User: How does this 67-residue minibinder sit on its target, a weevil methylated-DNA--protein-cysteine methyltransferase?
Target: MNLLDMEISSTRTIAKTDKYCEQTITYFCKESPLGKYFSAFYGDELCYLKFYDTDYQNCLGHLQKLYPDANLCSNNNFEIPPKLKILLKGSDFDVKVWKELLNIKKGKTLSYSDVAISIGNPKSVRAVGNAVGRNNIVYIVPCHRVIQKAGTLGGFGCGPHKKLKMLSYEGVNL
Starting design: MKFEDLTPKQQDDLEEVALNYMHMEGIYVEVDPEDDEISEEAFEAIVKSFVREYLGGDLETFVEYIQ

Computed backbone of the complex, before any changes:
């Protein structure tokens, strides 16, 4: 199953402080058009996905901290199901934010303040931004679809930031 | 210049940009599980890091840029 073709069939949540794990967590590394990724399943539920450049050990270390009592096993031949059950582990607030991200359709975006309004806490923009960054199932829980407000710095990515730095040195305002 | 010296619009713009910076850099602030608020001090540190790293300056540089 290609990462880009995955669909979510169900979502289950557990509290950040829960230590219970009756299942083996199977982890693996695969390649995708978006890059190399490290992923893990708690039984048949996807619980972790992050991209890495050279070495997955930081991902594995993080996964171990998230599930300290789990039995972690490597299987790079793991067959990813065509319909994903996902497991979200976090605070009630984190889960609320991540579930709202799941409602952002491919090709659409929201600002951080849009998400705060969506979850009924319009003054929680900073907390929303922090929760977006804590997402442990990157791409599938689409944190990448939350961006700064349109026009704030003329775009997104490294290009706008580099452009701003250069212009600042030249004393040019946009 | 301090964050509170900014206009409300300037504050909102900087907030959105700083949050995007956090996300792109993989930065997040540890918070109490029952209190998801980022302290003003922690947020100001993030803003300073952003302004230094991407604008090569301070908060006044940001204000001049977004005029």
């Amino acid at each position: 199953m290609n990462l880009l073709d995955m669909e979510i069939s169900s979502t289950r949540t557990i509290a950040k402080t829960d230590k219970y794990c009756e299942q083996t967590i199977t982890y693996f590394c695969k390649e995708s058009p978006l890059g190399k990724y490290f992923s893990a399943f708690y039984g048949d539920e996807l619980c972790y996905l992050k991209f890495y450049d050279t070495d997955y050990q930081n991902c594995l270390g993080h996964l171990q901290k998230l599930y300290p009592d789990a039995n972690l096993c490597s299987n790079n031949n793991f067959e990813i199901p065509p319909k994903l059950k996902i497991l979200l582990k976090g605070s009630d607030f984190d889960v609320k934010v991540w579930k709202e991200l799941l409602n952002i359709k491919k090709g659409k975006t929201l600002s951080y303040s849009d998400v705060a309004i969506s979850i009924g806490n319009p003054k929680s923009v900073r907390a929303v931004g922090n929760a977006v960054g804590r997402n442990n199932i990157v791409y599938i829980v689409p944190c990448h679809r939350v961006i700064q407000k349109a026009g704030t710095l003329g775009g997104f990515g490294c290009g706008p930031h580099k452009k701003l730095k250069m212009l600042s040195y030249e004393g040019v305002n946009l | 210049m301090k964050f509170e010296d900014l206009t409300p619009k300037q504050q909102d713009d900087l907030e959105e940009v700083a949050l995007n910076y956090m996300h792109m850099e993989g930065i997040y602030v540890e918070v109490d599980p029952e209190d998801d608020e980022i302290s003003e001090e922690a947020f100001e540190a993030i803003v300073k890091s952003f302004v230094r790293e991407y604008l090569g300056g301070d908060l006044e540089t940001f204000v001049e840029y977004i005029q």

Model: Every structure and outcome here is computed rather than measured. The binder's first helix lays Glu16, Leu19, Asn20 and His23 around target Tyr112. Binder Glu15 and Glu40 form salt bridges with target Arg126, while a binder loop runs past target Phe93, Asn130 and Arg134.

User: If built, would a variant with N20H and M22H beat the start?

Model: Probably not; it is predicted to fall short. In the starting first helix, Asn20 hydrogen-bonds to target Tyr112 and Met22 touches target Asn130. Rigid histidine rings may fit poorly, but the variant has no reliable pose to show it.

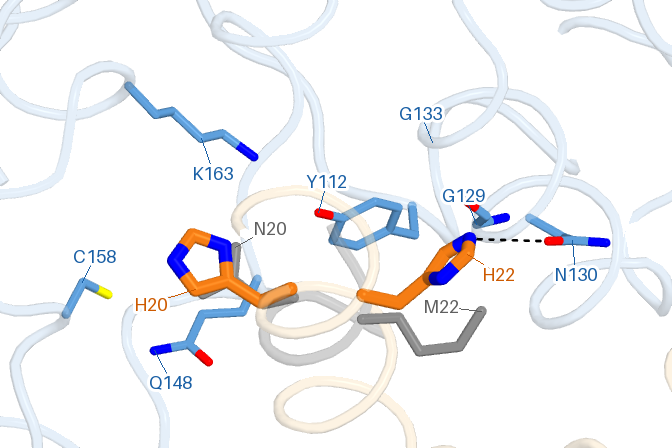
N20H and M22H near target Tyr112 and Asn130, with old side chains gray, new ones orange and target residues blue. Dashes in these pictures mark polar contacts in a single prediction; the description keeps to bonds found in a majority of the models.

User: How do V17D and F43Y affect recognition of the target?

Model: Predicted recognition suffers. Binder Val17 rests against target Thr152 and Leu153, and binder Phe43 against target Arg126. A charge beside leucine could be costly, though the new placement is uncertain and either mutation may be responsible.

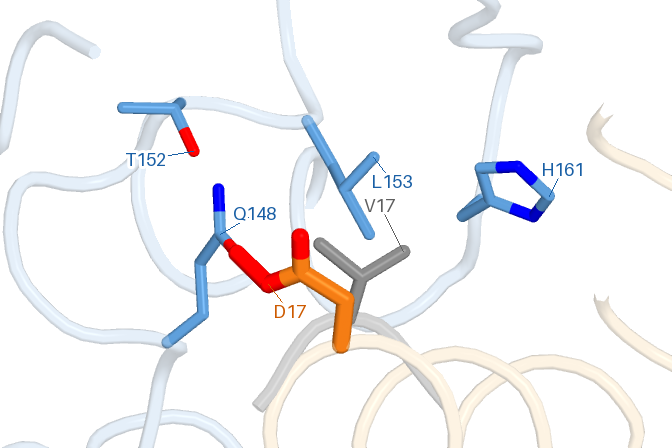
V17D beside target Thr152 and Leu153.

User: What is the impact of L19F and T61I on binding strength?

Model: Modelled strength decreases. Binder Leu19 nestles among target Tyr112, Val125, Arg126 and Gly129, whereas Thr61, in the binder's third helix, makes no lasting contact. That suggests crowding by phenylalanine, without a dependable pose to confirm it.

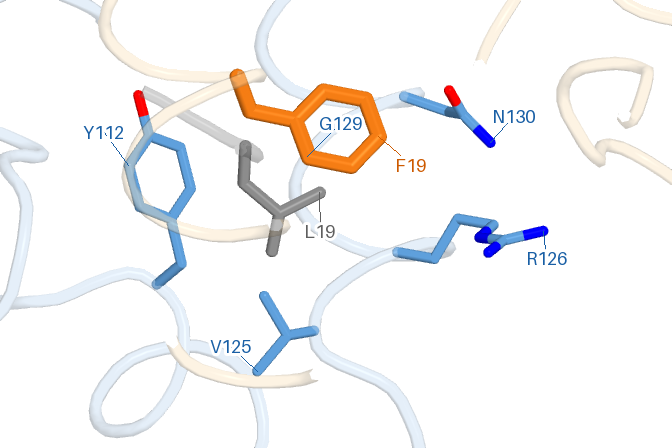
L19F among target Tyr112, Val125, Arg126 and Gly129.

User: Does E40N favour binding or disfavour it?

Model: Neither, the predictions suggest. This second-helix residue trades its salt bridge with target Arg126 for a hydrogen bond, so a neutral polar group seems sufficient. Binder Met22 also loses its packing on target Asn130, and binder His23 its bond to target Tyr112. The start remains the running best.

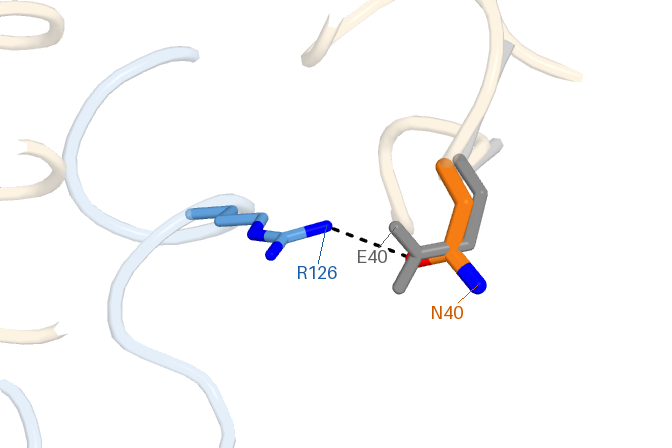
E40N beside target Arg126.

User: Would an M24D variant outdo the running best?

Model: Most likely, yes; it ranks better and is carried forward. Met24, in the binder's first helix, has no steady partner, while aspartate lies against target His161. Binder Phe50 and Phe62 also gain contact with target Gly157 and Leu153, although binder Asn20 leaves target Gln148. The benefit may come partly from this broader seating.

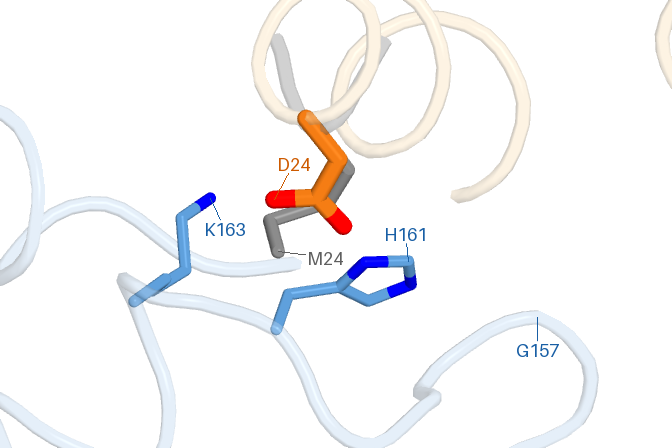
M24D near target Gly157, His161 and Lys163.

User: Help me understand what E16H and D36V do to recognition.

Model: It is predicted to suffer greatly, with no clear pose emerging. Binder Glu16 hydrogen-bonds to the backbone of target Tyr112 and Ser113 and to the serine's side chain, which histidine probably cannot reproduce. Binder Asp36, against target Phe93, changes too, so the blame cannot be assigned.

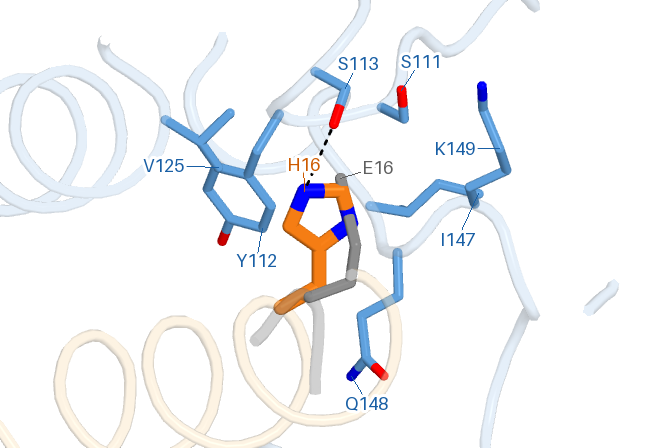
E16H near target Tyr112, Ser113 and Gln148.

User: Identify the impact of Y28V and D36P on binding strength.

Model: Predicted strength increases greatly, and both loop mutations join the running best. Binder Tyr28 touches target Arg134, and valine adds Gly133. Binder Asp36 touches target Phe93, and proline adds Ala127. Compact nonpolar groups may sit closer, and proline may stiffen the loop while removing a negative charge near target Asp94. Their separate contributions are unknown.

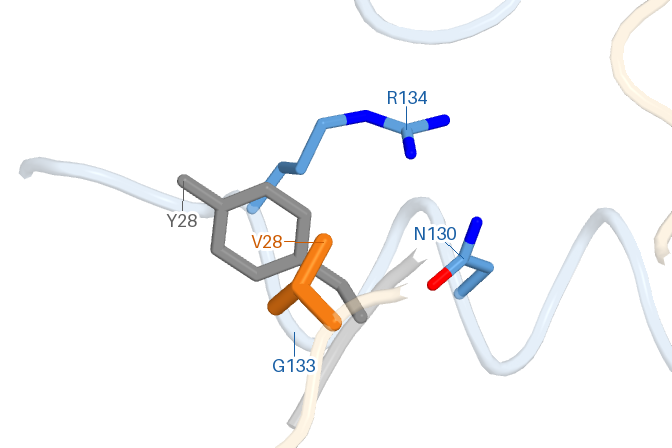
Y28V beside target Gly133 and Arg134.

User: Is N20W favourable or unfavourable for binding?

Model: Unfavourable, as modelled. In the running best, Asn20 hydrogen-bonds to target Tyr112 and Lys163. Tryptophan leans on target Gln148 and Lys163 without those bonds, and its bulk apparently fails to compensate.

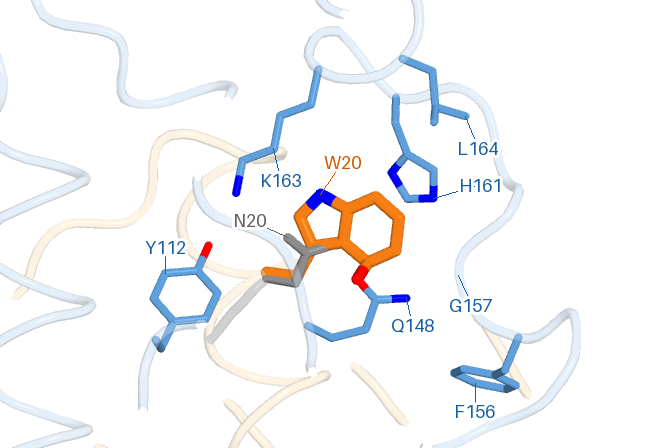
N20W among target Tyr112, Gln148 and Lys163.

User: Assuming a variant with E15D and E16L were built, would it beat the running best?

Model: Probably not; it is expected to fall far short. Binder Asp15 keeps the salt bridge to target Arg126 but loses glutamate's packing there and on Val125. Binder Leu16 touches target Gln148 and forfeits the hydrogen bonds to Tyr112 and Ser113, plausibly the larger loss.

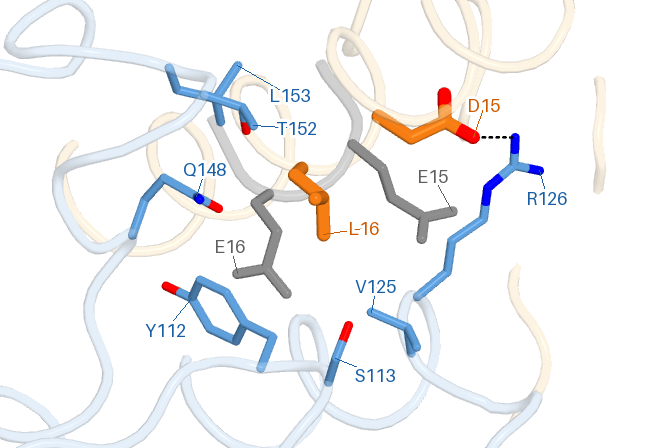
E15D and E16L near target Tyr112, Ser113 and Arg126.

User: What happens to recognition with L19Y and D24K?

Model: It suffers badly in the prediction, and the variant cannot be placed reliably. Tyrosine may overfill binder Leu19's niche beside target Tyr112, as suspected for phenylalanine. Binder Asp24 lies against target Pro160 in the running best, and lysine there might be repelled by nearby target Lys163.

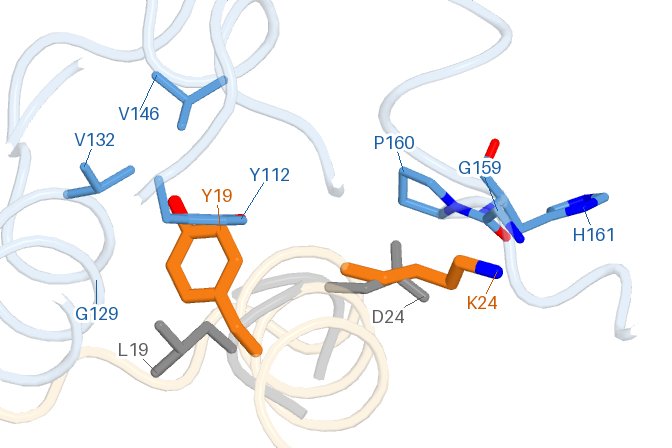
L19Y and D24K laid onto the earlier design's pose, near target Tyr112, Gly129 and Pro160.

User: How do D13V and V31Q change binding strength?

Model: Computed strength decreases. In the binder's first helix, Asp13 touches target Thr152 and Leu153, while valine keeps only Thr152. In its loop, Val31 grazes target Asn130 and Arg134, and glutamine hydrogen-bonds to both. These mixed changes do not readily explain the decline.

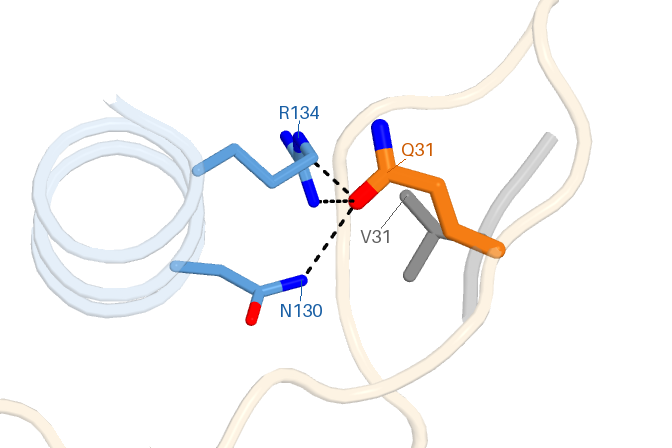
V31Q beside target Asn130 and Arg134.

User: Do D13P and E37P favour binding or disfavour it?

Model: They strongly disfavour predicted binding, leaving no trustworthy pose. Proline lacks a backbone hydrogen-bond donor and may disturb the binder's helix where Asp13 meets target Thr152 and Leu153. It could also distort the binder's loop where Glu37 skims target Ser124 and its neighbours.

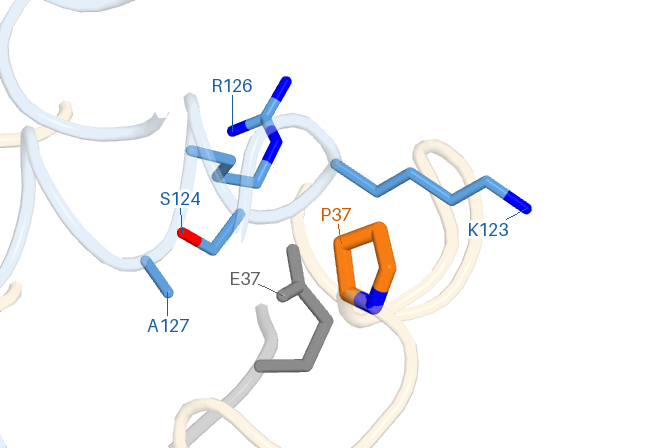
E37P near target Lys123, Ser124, Arg126 and Ala127.

User: Would a variant carrying V17A and D24L bind better than the running best?

Model: Most likely, yes, by the predictions, and both mutations are kept. Binder Ala17 gives up valine's packing on target Thr152 and Leu153 and merely brushes Gln148. Binder Leu24 exchanges aspartate's contact with target Pro160 for Cys158, His161 and Lys163, adding a backbone hydrogen bond to His161. Binder Glu15 loses target Val125. Leucine's nonpolar packing may outweigh the losses, though neither mutation appears alone.

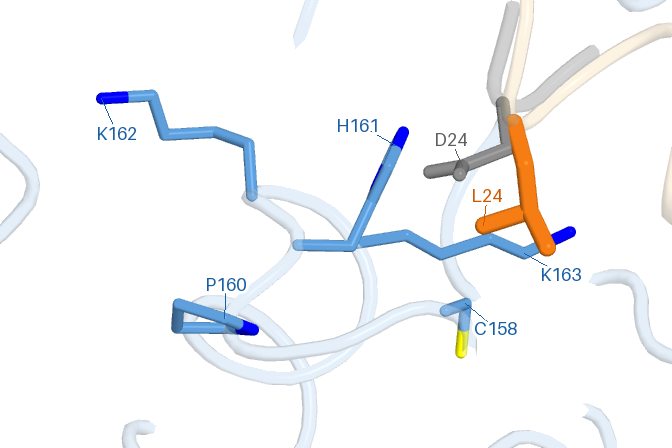
D24L among target Cys158, His161 and Lys163.

User: How is recognition affected by E37M and I66T?

Model: Modelled recognition suffers sharply. Binder Glu37 now hydrogen-bonds to target Ser124, which methionine only touches. In the binder's third helix, Ile66 rests on target Ala150, whereas threonine scarcely reaches Leu153. Binder Leu24 shifts from target His161 to Gly159 and Pro160, and binder Pro36 and Phe62 lose target Ala127 and Phe156, suggesting wider loosening.

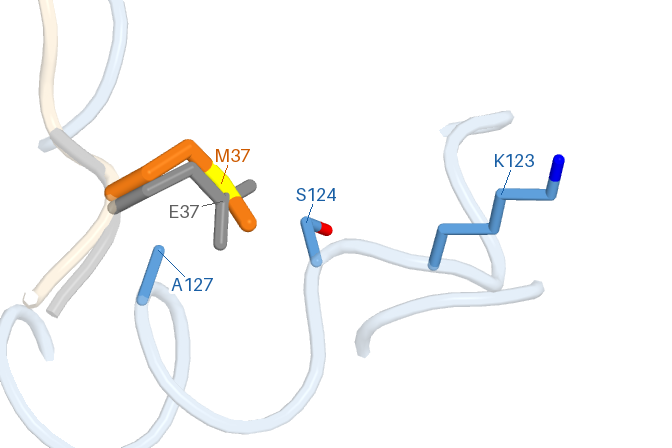
E37M near target Lys123, Ser124 and Ala127.

User: What impact do P36L and I38S have on binding strength?

Model: Expected strength drops steeply, and the pose is unresolved. In the binder's loop, Pro36 lies against target Phe93 and Ala127, and Ile38 against target Arg126 and Asn130. Leucine may relax the loop, while serine offers little nonpolar surface.

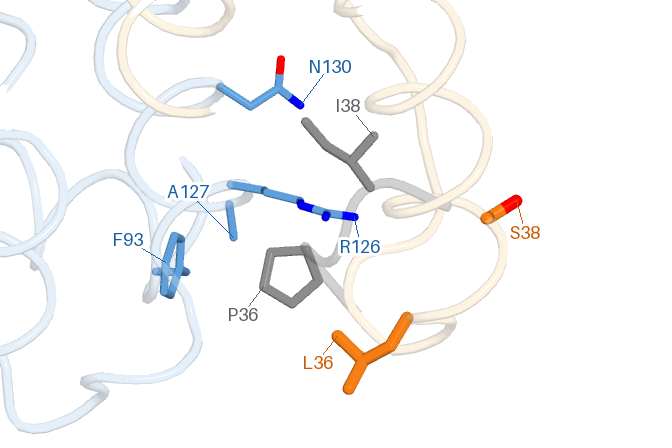
P36L and I38S laid onto the earlier design's pose, near target Phe93, Arg126, Ala127 and Asn130.

User: Which design ranks best overall, and what does this target want?

Model: The variant carrying V17A, M24L, Y28V and D36P ranks far above the start, with a confidently predicted interface.
Its sequence: MKFEDLTPKQQDDLEEAALNYMHLEGIVVEVDPEDPEISEEAFEAIVKSFVREYLGGDLETFVEYIQ

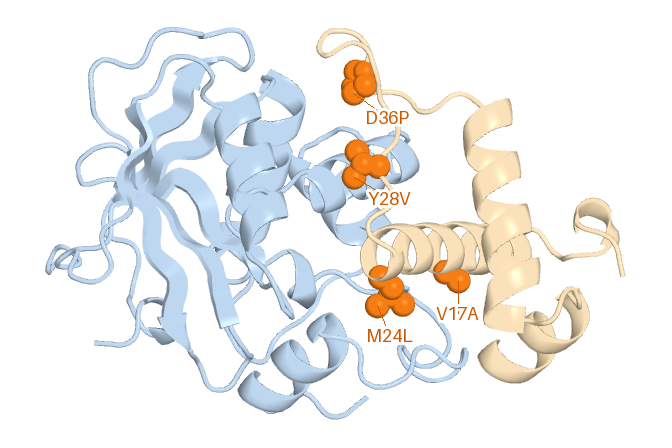
The whole final complex, with the target pale blue, the binder pale orange and side chains that differ from the start as orange spheres.

The predictions favour a first helix with Glu16 bonding to target Tyr112 and Ser113, aliphatic Leu19 beside that tyrosine, and polar Asn20 and His23 bonding to target Lys163. Small Ala17 pairs well with Leu24, which packs by target Cys158 and His161.

Around target Arg126, they favour binder Glu15, nonpolar Ile38 and Phe43, and an acid or amide at binder position 40. The binder's loop does best with compact Val28 and Pro36, plus Glu37 bonding to target Ser124. Nonpolar residues from its second and third helices gather around target Phe156.

They argue against tryptophan at binder position 20. Less certainly, since these mutations come in pairs, they also discourage replacing Glu16, aromatic rings at 19, proline in the first helix and serine at 38.